The starting design was a 118-residue nanobody set against a largely helical patch of a GIY-YIG nuclease family protein from Acinetobacter. All structures and binding effects described here were computed, not measured.

Target sequence: MAFYTVTYDLNKKKDYAKFQEGIVKVSSNRYVKCTLSQYVIQSSLTATQIRMALHGFADNDDSILVLKLDIREWSYVNLPETVPNWLQKATNVGN

Starting nanobody: QVQLVETGGGLVQPGGSLKLSCAASGSTFDDLLMGWYRQAPGKQRELVATMFITPSTISEDSVKGRFTISRDNAKNTVYLQMNSLKPEDTAVYYCNAIDLGAGLKNYWGQGTQVTVSS

Co-folded model of the target and the binder:
């Protein structure tokens, strides 16, 4: 299991609900939505596998970036409290 | 439970071609992230090519332009077309499926031997 950030832009169709179904599937429901365009997920897949699978839940011209995270330090401002709560719980990292 | 059955391996001369097939059963084929891996003697298993339901595919650089992955959703089958075969392509080729509808369960076929030799 590894942590990834997924950053995306849906261009034409903008079916955000379908894209979230992809997020649920690639993460086995281990995710948090950080912003309108960003998730953090936990997955046993590689970044390439995550990107390829998510593209199946998006249009051909949509943009998707997947980065593997080594979360040991994080900071936030003006995010829902679900975000830091999820990060702390998933990584066992306290403030 | 996904079952994967590979066919199409064999002995071929350098420069020749083979087409491998992998028939999948036991799950919704559209939920399967399909891949071909290979393992040569004394080496670790390596990714050769992978694809999902869209035509987007990824192939390893050492086989790029020579191997093409494809799928036939009506037959629940994925293929690996291997052209311009070289002795270094000699390996056991494995079909892989990751079931996105079943918590990313990973399934492997039994493998098919490909031998490229004069």
């Amino acid at each position: 299991m590894a942590f990834y950030t997924v950053t995306y832009d849906l261009n034409k169709k903008k079916d955000y609900a379908k894209f979230q179904e992809g997020i649920v599937k690639v993460s086995s429901n281990r995710y948090v939505k950080c912003t309108l365009s960003q998730y953090v997920i936990q997955s046993s897949l590689t970044a390439t596998q995550i990107r390829m699978a998510l593209h199946g839940f998006a249009d051909n011209d949509d943009s998707i970036l997947v980065l593997k995270l080594d979360i040991r330090e994080w900071s936030y401002v003006n995010l829902p409290e679900t975000v830091p709560n999820w990060l702390q719980k998933a990584t066992n990292v306290g403030n | 439970q996904v079952q994967l059955v590979e066919t199409g391996g064999g002995l071929v001369q350098p420069g020749g071609s083979l087409k491998l097939s992998c028939a999948a059963s036991g799950s919704t084929f559209d939920d399967l992230l399909m891949g071909w891996y290979r393992q040569a003697p004394g080496k670790q298993r390596e990714l050769v090519a992978t694809m999902f339901i869209t035509p987007s595919t990824i192939s390893e650089d050492s086989v790029k332009g020579r191997f093409t992955i494809s799928r036939d959703n009506a037959k629940n089958t994925v293929y690996l077309q291997m052209n311009s075969l070289k002795p270094e392509d000699t390996a056991v080729y494995y079909c892989n499926a990751i079931d996105l509808g079943a918590g990313l369960k990973n399934y492997w076929g039994q493998g098919t031997q490909v031998t490229v030799s004069s």

Numbering is sequential along each chain and follows no antibody scheme. In CDR1, D31 formed a salt bridge with target K25, and L33 lay against target Q49. In CDR2, F52 rested on target M52, A53, G56 and F57, S56 hydrogen-bonded to target R51, and I58 met target T48 and M52. CDR3 placed I98 against target L45, L100 along target K25, and L104 on target V26 and L45. Each variant was made from the best design up to that point, called the parent sequence.

## L33W/T50I

According to the prediction, L33W/T50I made the binder far worse at holding the target. L33 had leaned on target Q49 while T50 only grazed target M52, and the variant could not be placed reliably. The bulky tryptophan may not have fitted, but the two effects were not separated.

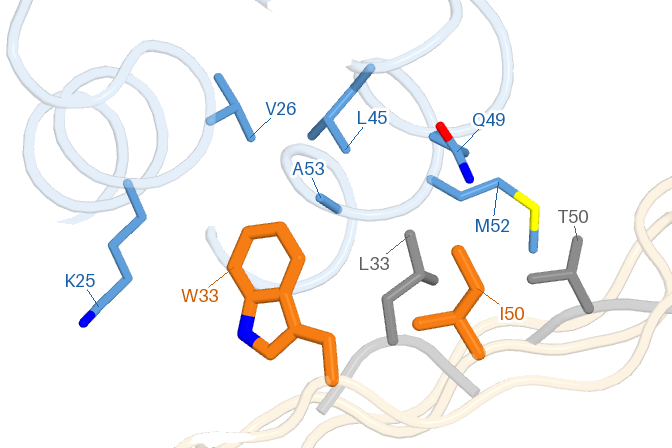
L33W/T50I near target Q49, M52 and A53, with old side chains in gray, new ones in orange and target residues in blue. Throughout, dashed lines are the polar contacts of just the one model drawn; the text follows the consensus of the predictions, so the two can differ.

## I58S/L104P

After I58S/L104P, the binder was predicted to bind much more loosely. The replacements removed the side chains that had covered target T48 and M52 from CDR2 and target V26 and L45 from CDR3, and no trustworthy complex emerged. Lost hydrophobic surface or a loop constrained by proline could have been responsible.

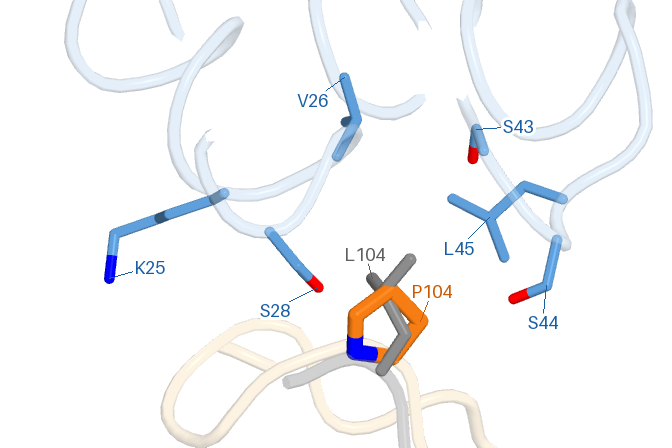
L104P with target V26, S28, S44 and L45.

## S56G

Compared with the parent sequence, the binder carrying S56G showed essentially no change in predicted affinity. The hydrogen bond to target R51 disappeared and binder I58 left target T48, while binder D31 settled against target K25. The serine's hydrogen bond therefore seemed dispensable.

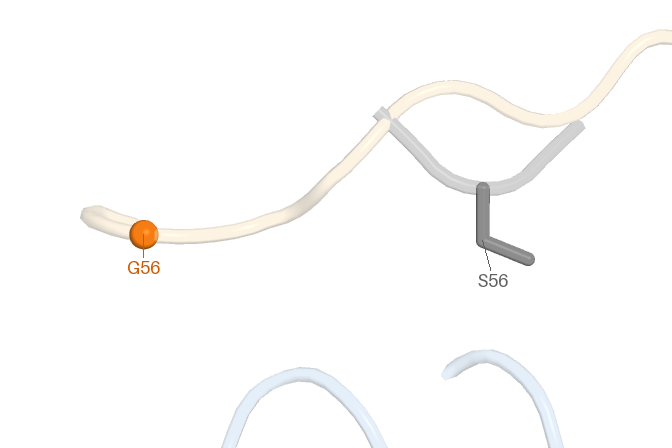
S56G, with the old binder laid onto the new pose and no target residue near enough to draw.

## F52L

With F52L, binding was expected to fall far below that of the parent sequence. The phenylalanine had spanned target M52, A53, G56 and F57, and with leucine the binder found no convincing position. A glycine leaves a helix surface open, and a flat ring probably covered that spot better than a smaller, branched side chain could.

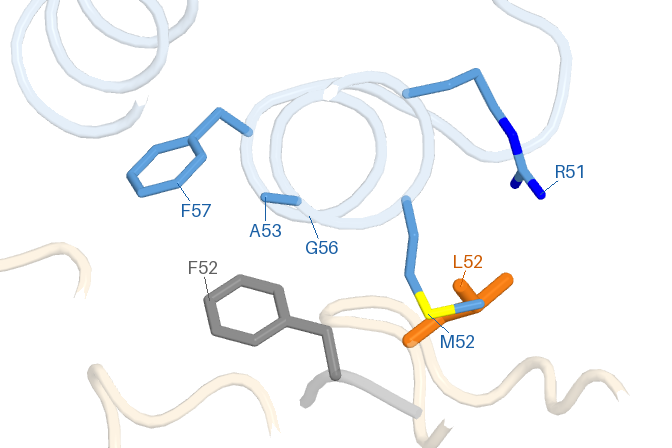
F52L laid onto the earlier design's pose, beside target M52, A53, G56 and F57.

## T57E

For T57E, predicted binding stayed about level. Binder T57 had only brushed target M52, whereas the glutamate lay against it and formed a salt bridge with target R51. Binder P55 also gained contact with target M52 and H55, but binder F52 lost M52, and binder I58 lost both T48 and M52. Gains and losses apparently cancelled, and the replacement was not kept.

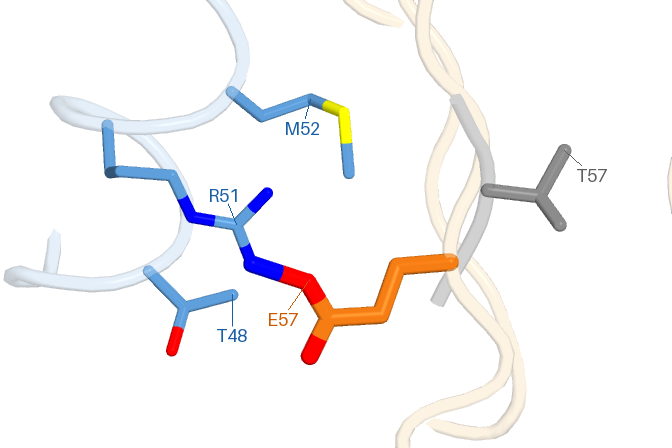
T57E with target T48, R51 and M52.

## L33Q

The prediction was that L33Q left the binder much less able to hold the target. Leucine had rested against target Q49, and with glutamine the arrangement of the complex became uncertain. Since the two are similar in size, this position probably depended on leucine's nonpolar character or shape, even opposite a polar residue.

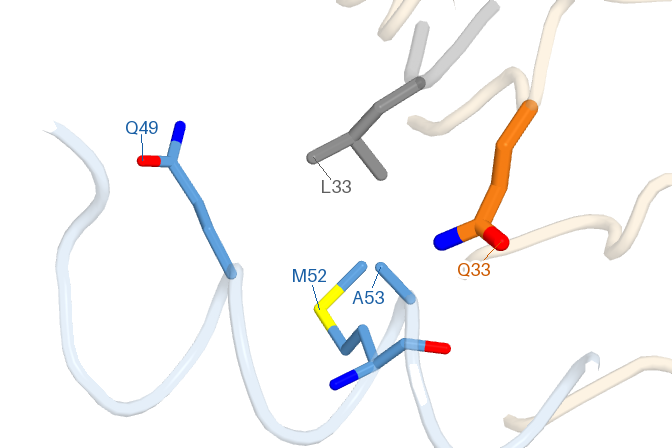
L33Q with target Q49, M52 and A53.

## I53R

After I53R, the binder was predicted to bind tighter. The isoleucine had scarcely reached target G56, while the arginine lay across target G56 and F57. Its positive charge came near target K25, but the added contact from the long side chain presumably outweighed any repulsion. This variant became the parent sequence.

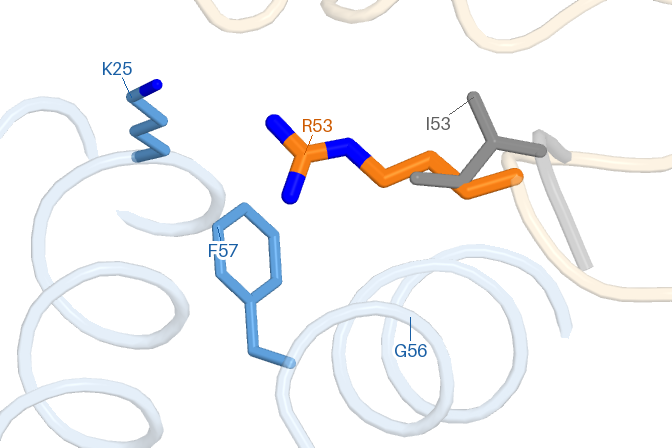
I53R with target K25, G56 and F57.

## S56F

Against the new parent sequence, S56F showed no real change in computed affinity. In this background binder S56 only skimmed target R51, M52 and H55. The phenylalanine made fuller contact with target H55 and reached N60, yet that brought no evident benefit, and serine stayed.

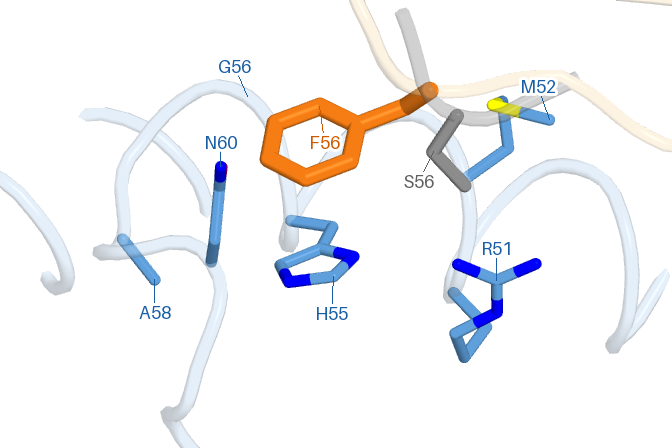
S56F with target R51, M52, H55 and N60.

## S56T

With S56T, binding was expected to stay level with the parent sequence. Threonine kept the same glancing contact with target R51, M52 and H55 and was not adopted. With glycine, phenylalanine and threonine all tolerated, binder position 56 appeared to contribute little.

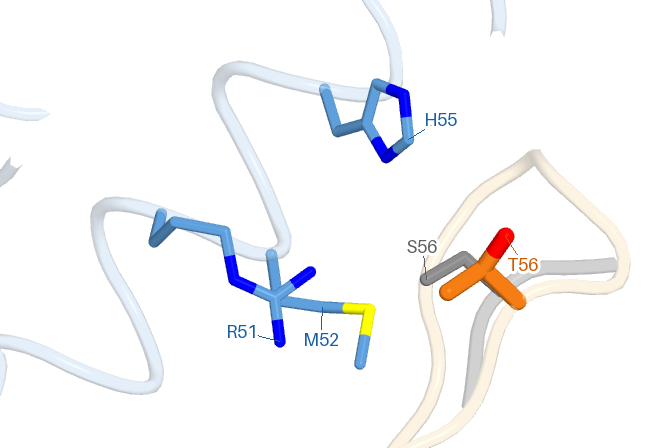
S56T with target R51, M52 and H55.

## L104F

For L104F, predicted binding deteriorated sharply. The ring kept leucine's contacts with target V26 and L45 and added K25, S27 and S28, and binder S56 gained a hydrogen bond to target H55. However, binder L100 came away from target K25. The larger residue may have disturbed the seating of CDR3 despite touching more of the target.

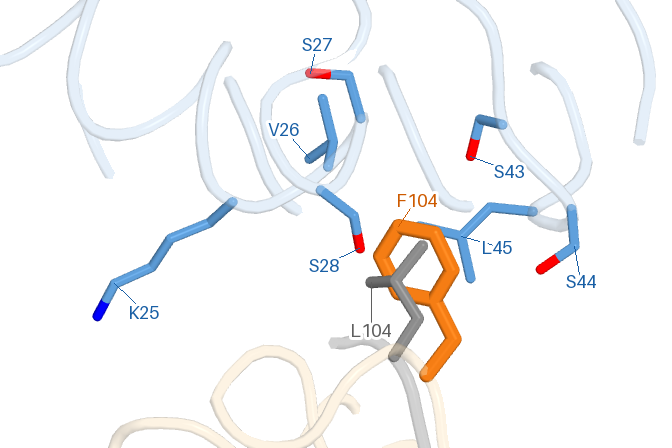
L104F with target K25, V26, S27, S28 and L45.

## I98L/G103D

By the prediction, I98L/G103D greatly weakened the binder's hold. L98 kept target L45 and added Q49, while D103 lost the glycine's faint contact with target S28. Binder L33 and L100 now met target A53, but target K25 lost its salt bridge to D31 and its contact with L100, and was no longer near binder R53. Disengagement from K25 was a plausible cause, though neither replacement could be blamed alone.

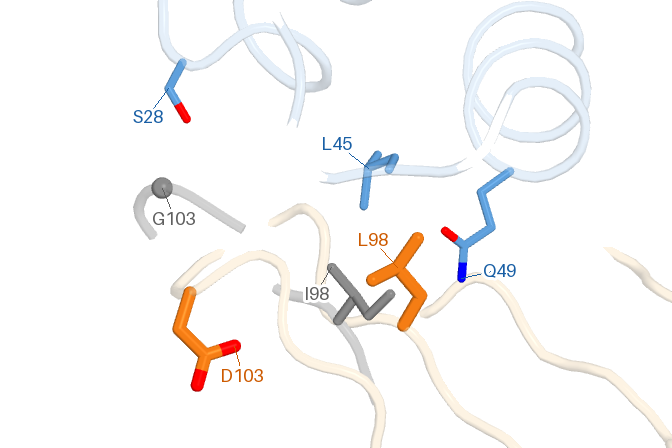
I98L/G103D with target S28, L45 and Q49.

## G103I

After G103I, the binder was expected to bind more loosely. Isoleucine, like glycine, only grazed target S28, so the contacts did not explain the loss. The loop may have needed a backbone conformation that glycine adopts more easily.

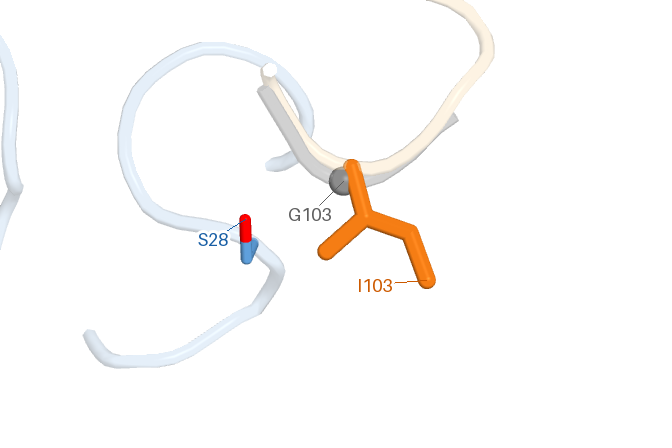
G103I with target S28.

## T50Y

Relative to the parent sequence, the T50Y binder showed about the same modelled affinity. Tyrosine turned a marginal contact with target M52 into a firm one, and binder L33 also reached that methionine. There was apparently room for a ring but no advantage in it, and threonine was retained.

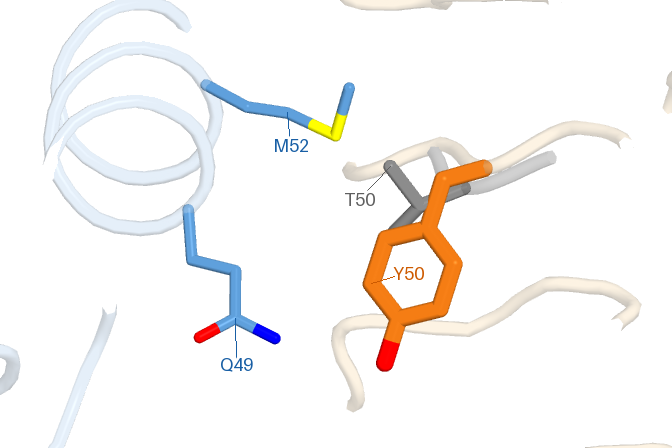
T50Y with target Q49 and M52.

## L104Q

With L104Q, binding was expected to decrease. Glutamine stayed against target L45 and hydrogen-bonded to target S28, S44 and the backbone of V26, but gave up leucine's nonpolar contact with V26. The new bonds probably did not repay that loss and the cost of stripping water from the amide.

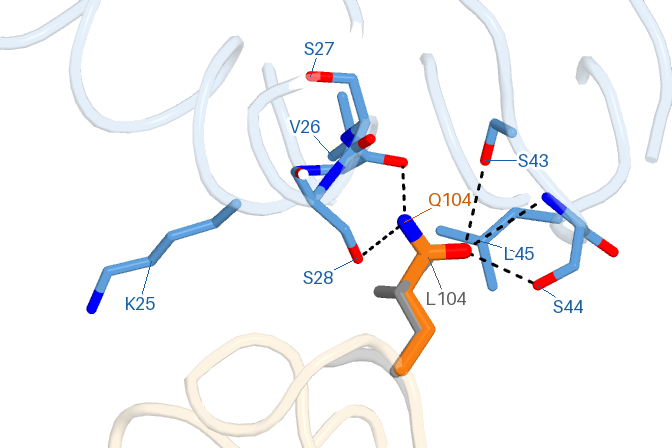
L104Q with target V26, S28, S44 and L45.

## T28D/T57E

For T28D/T57E, predicted binding improved, and both replacements entered the parent sequence. Binder E57 again formed a salt bridge with target R51, as binder P55 gained target M52 and H55 and binder I58 lost target T48 and M52. Binder residue 28 had no lasting target contact before or after. T57E alone had been neutral before I53R was present, so the gain could have reflected a longer-range effect of D28, the changed background, or both.

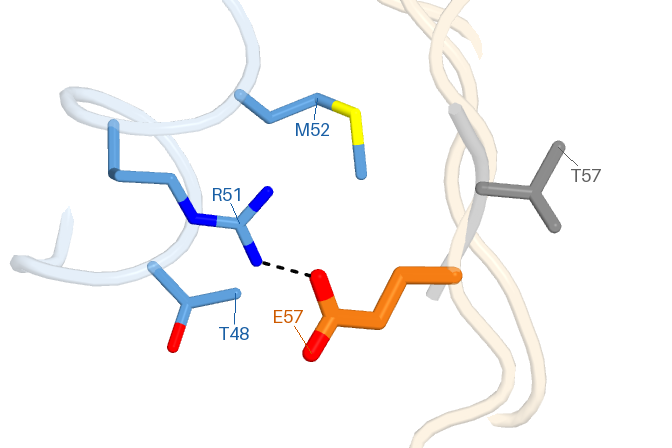
T57E with target T48, R51 and M52.

## P55V

According to the prediction, P55V made the binder better at holding the target, and it was carried forward. Valine met target M52 and H55 just as proline had, and binder F52 lost its contact with M52, so the contacts offered no clear explanation. Releasing the proline's backbone constraint may have let CDR2 sit more comfortably.

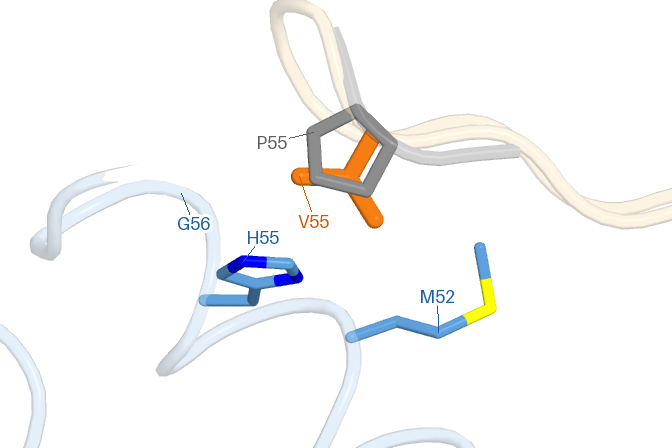
P55V with target M52, H55 and G56.

## F52L/L100N

After F52L/L100N, the binder was predicted to bind far more loosely. F52 had covered target A53, G56 and F57, and L100 had lain along target K25; without them, no dependable binding mode was found. F52L had been very damaging alone and may have sufficed here, leaving the effect of L100N unknown.

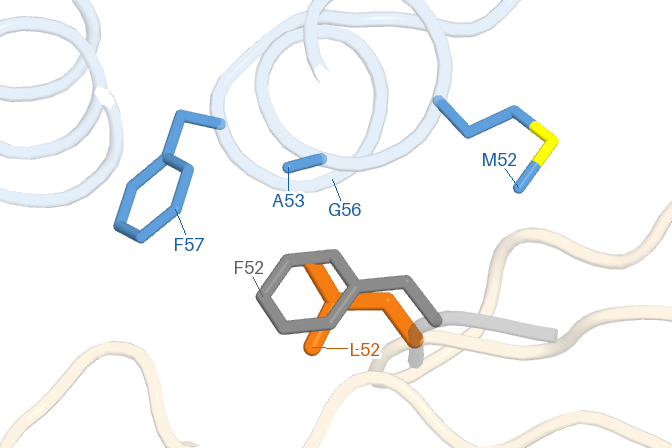
F52L with target M52, A53, G56 and F57.

## The final design and what the target favored

The best design carried T28D/I53R/P55V/T57E. It was predicted to bind far better than the starting nanobody, with a confidently modelled interface.

Final sequence: QVQLVETGGGLVQPGGSLKLSCAASGSDFDDLLMGWYRQAPGKQRELVATMFRTVSEISEDSVKGRFTISRDNAKNTVYLQMNSLKPEDTAVYYCNAIDLGAGLKNYWGQGTQVTVSS

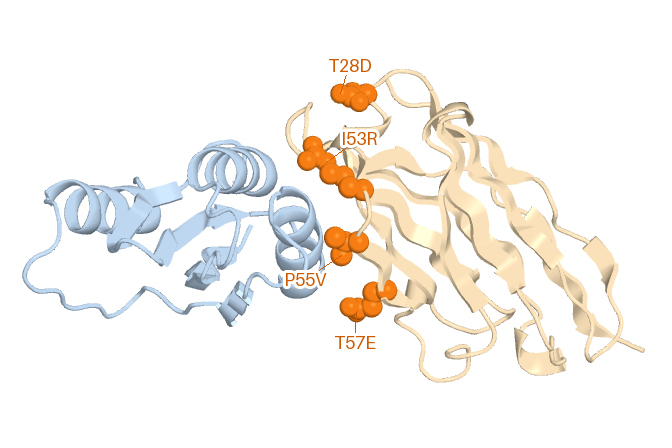
The whole final complex, with the target in pale blue, the binder in pale orange and the side chains that differ from the start as orange spheres.

The predictions favored a binder that kept a closely fitted hydrophobic core: an aromatic F52 over target A53, G56 and F57, a nonpolar L33 against target Q49, and a medium-sized aliphatic L104 on target V26 and L45. The best design also retained I98 on target L45, and D31 and L100 on target K25, although none of these was replaced alone.

Predicted gains came mainly around CDR2, with arginine at binder position 53 covering target G56 and F57 and, in the final model, hydrogen-bonding to the G56 backbone, and valine at 55 against target M52 and H55. Glutamate at 57, facing target R51, was favored together with D28 once R53 was present. Binder positions 50 and 56 tolerated the single replacements tried without benefiting.

The predictions argued against trading the F52 ring for leucine, making L33 or L104 polar, enlarging L104, or replacing G103. At those positions they favored the original side chain, even where an alternative at 104 offered extra contacts or hydrogen bonds.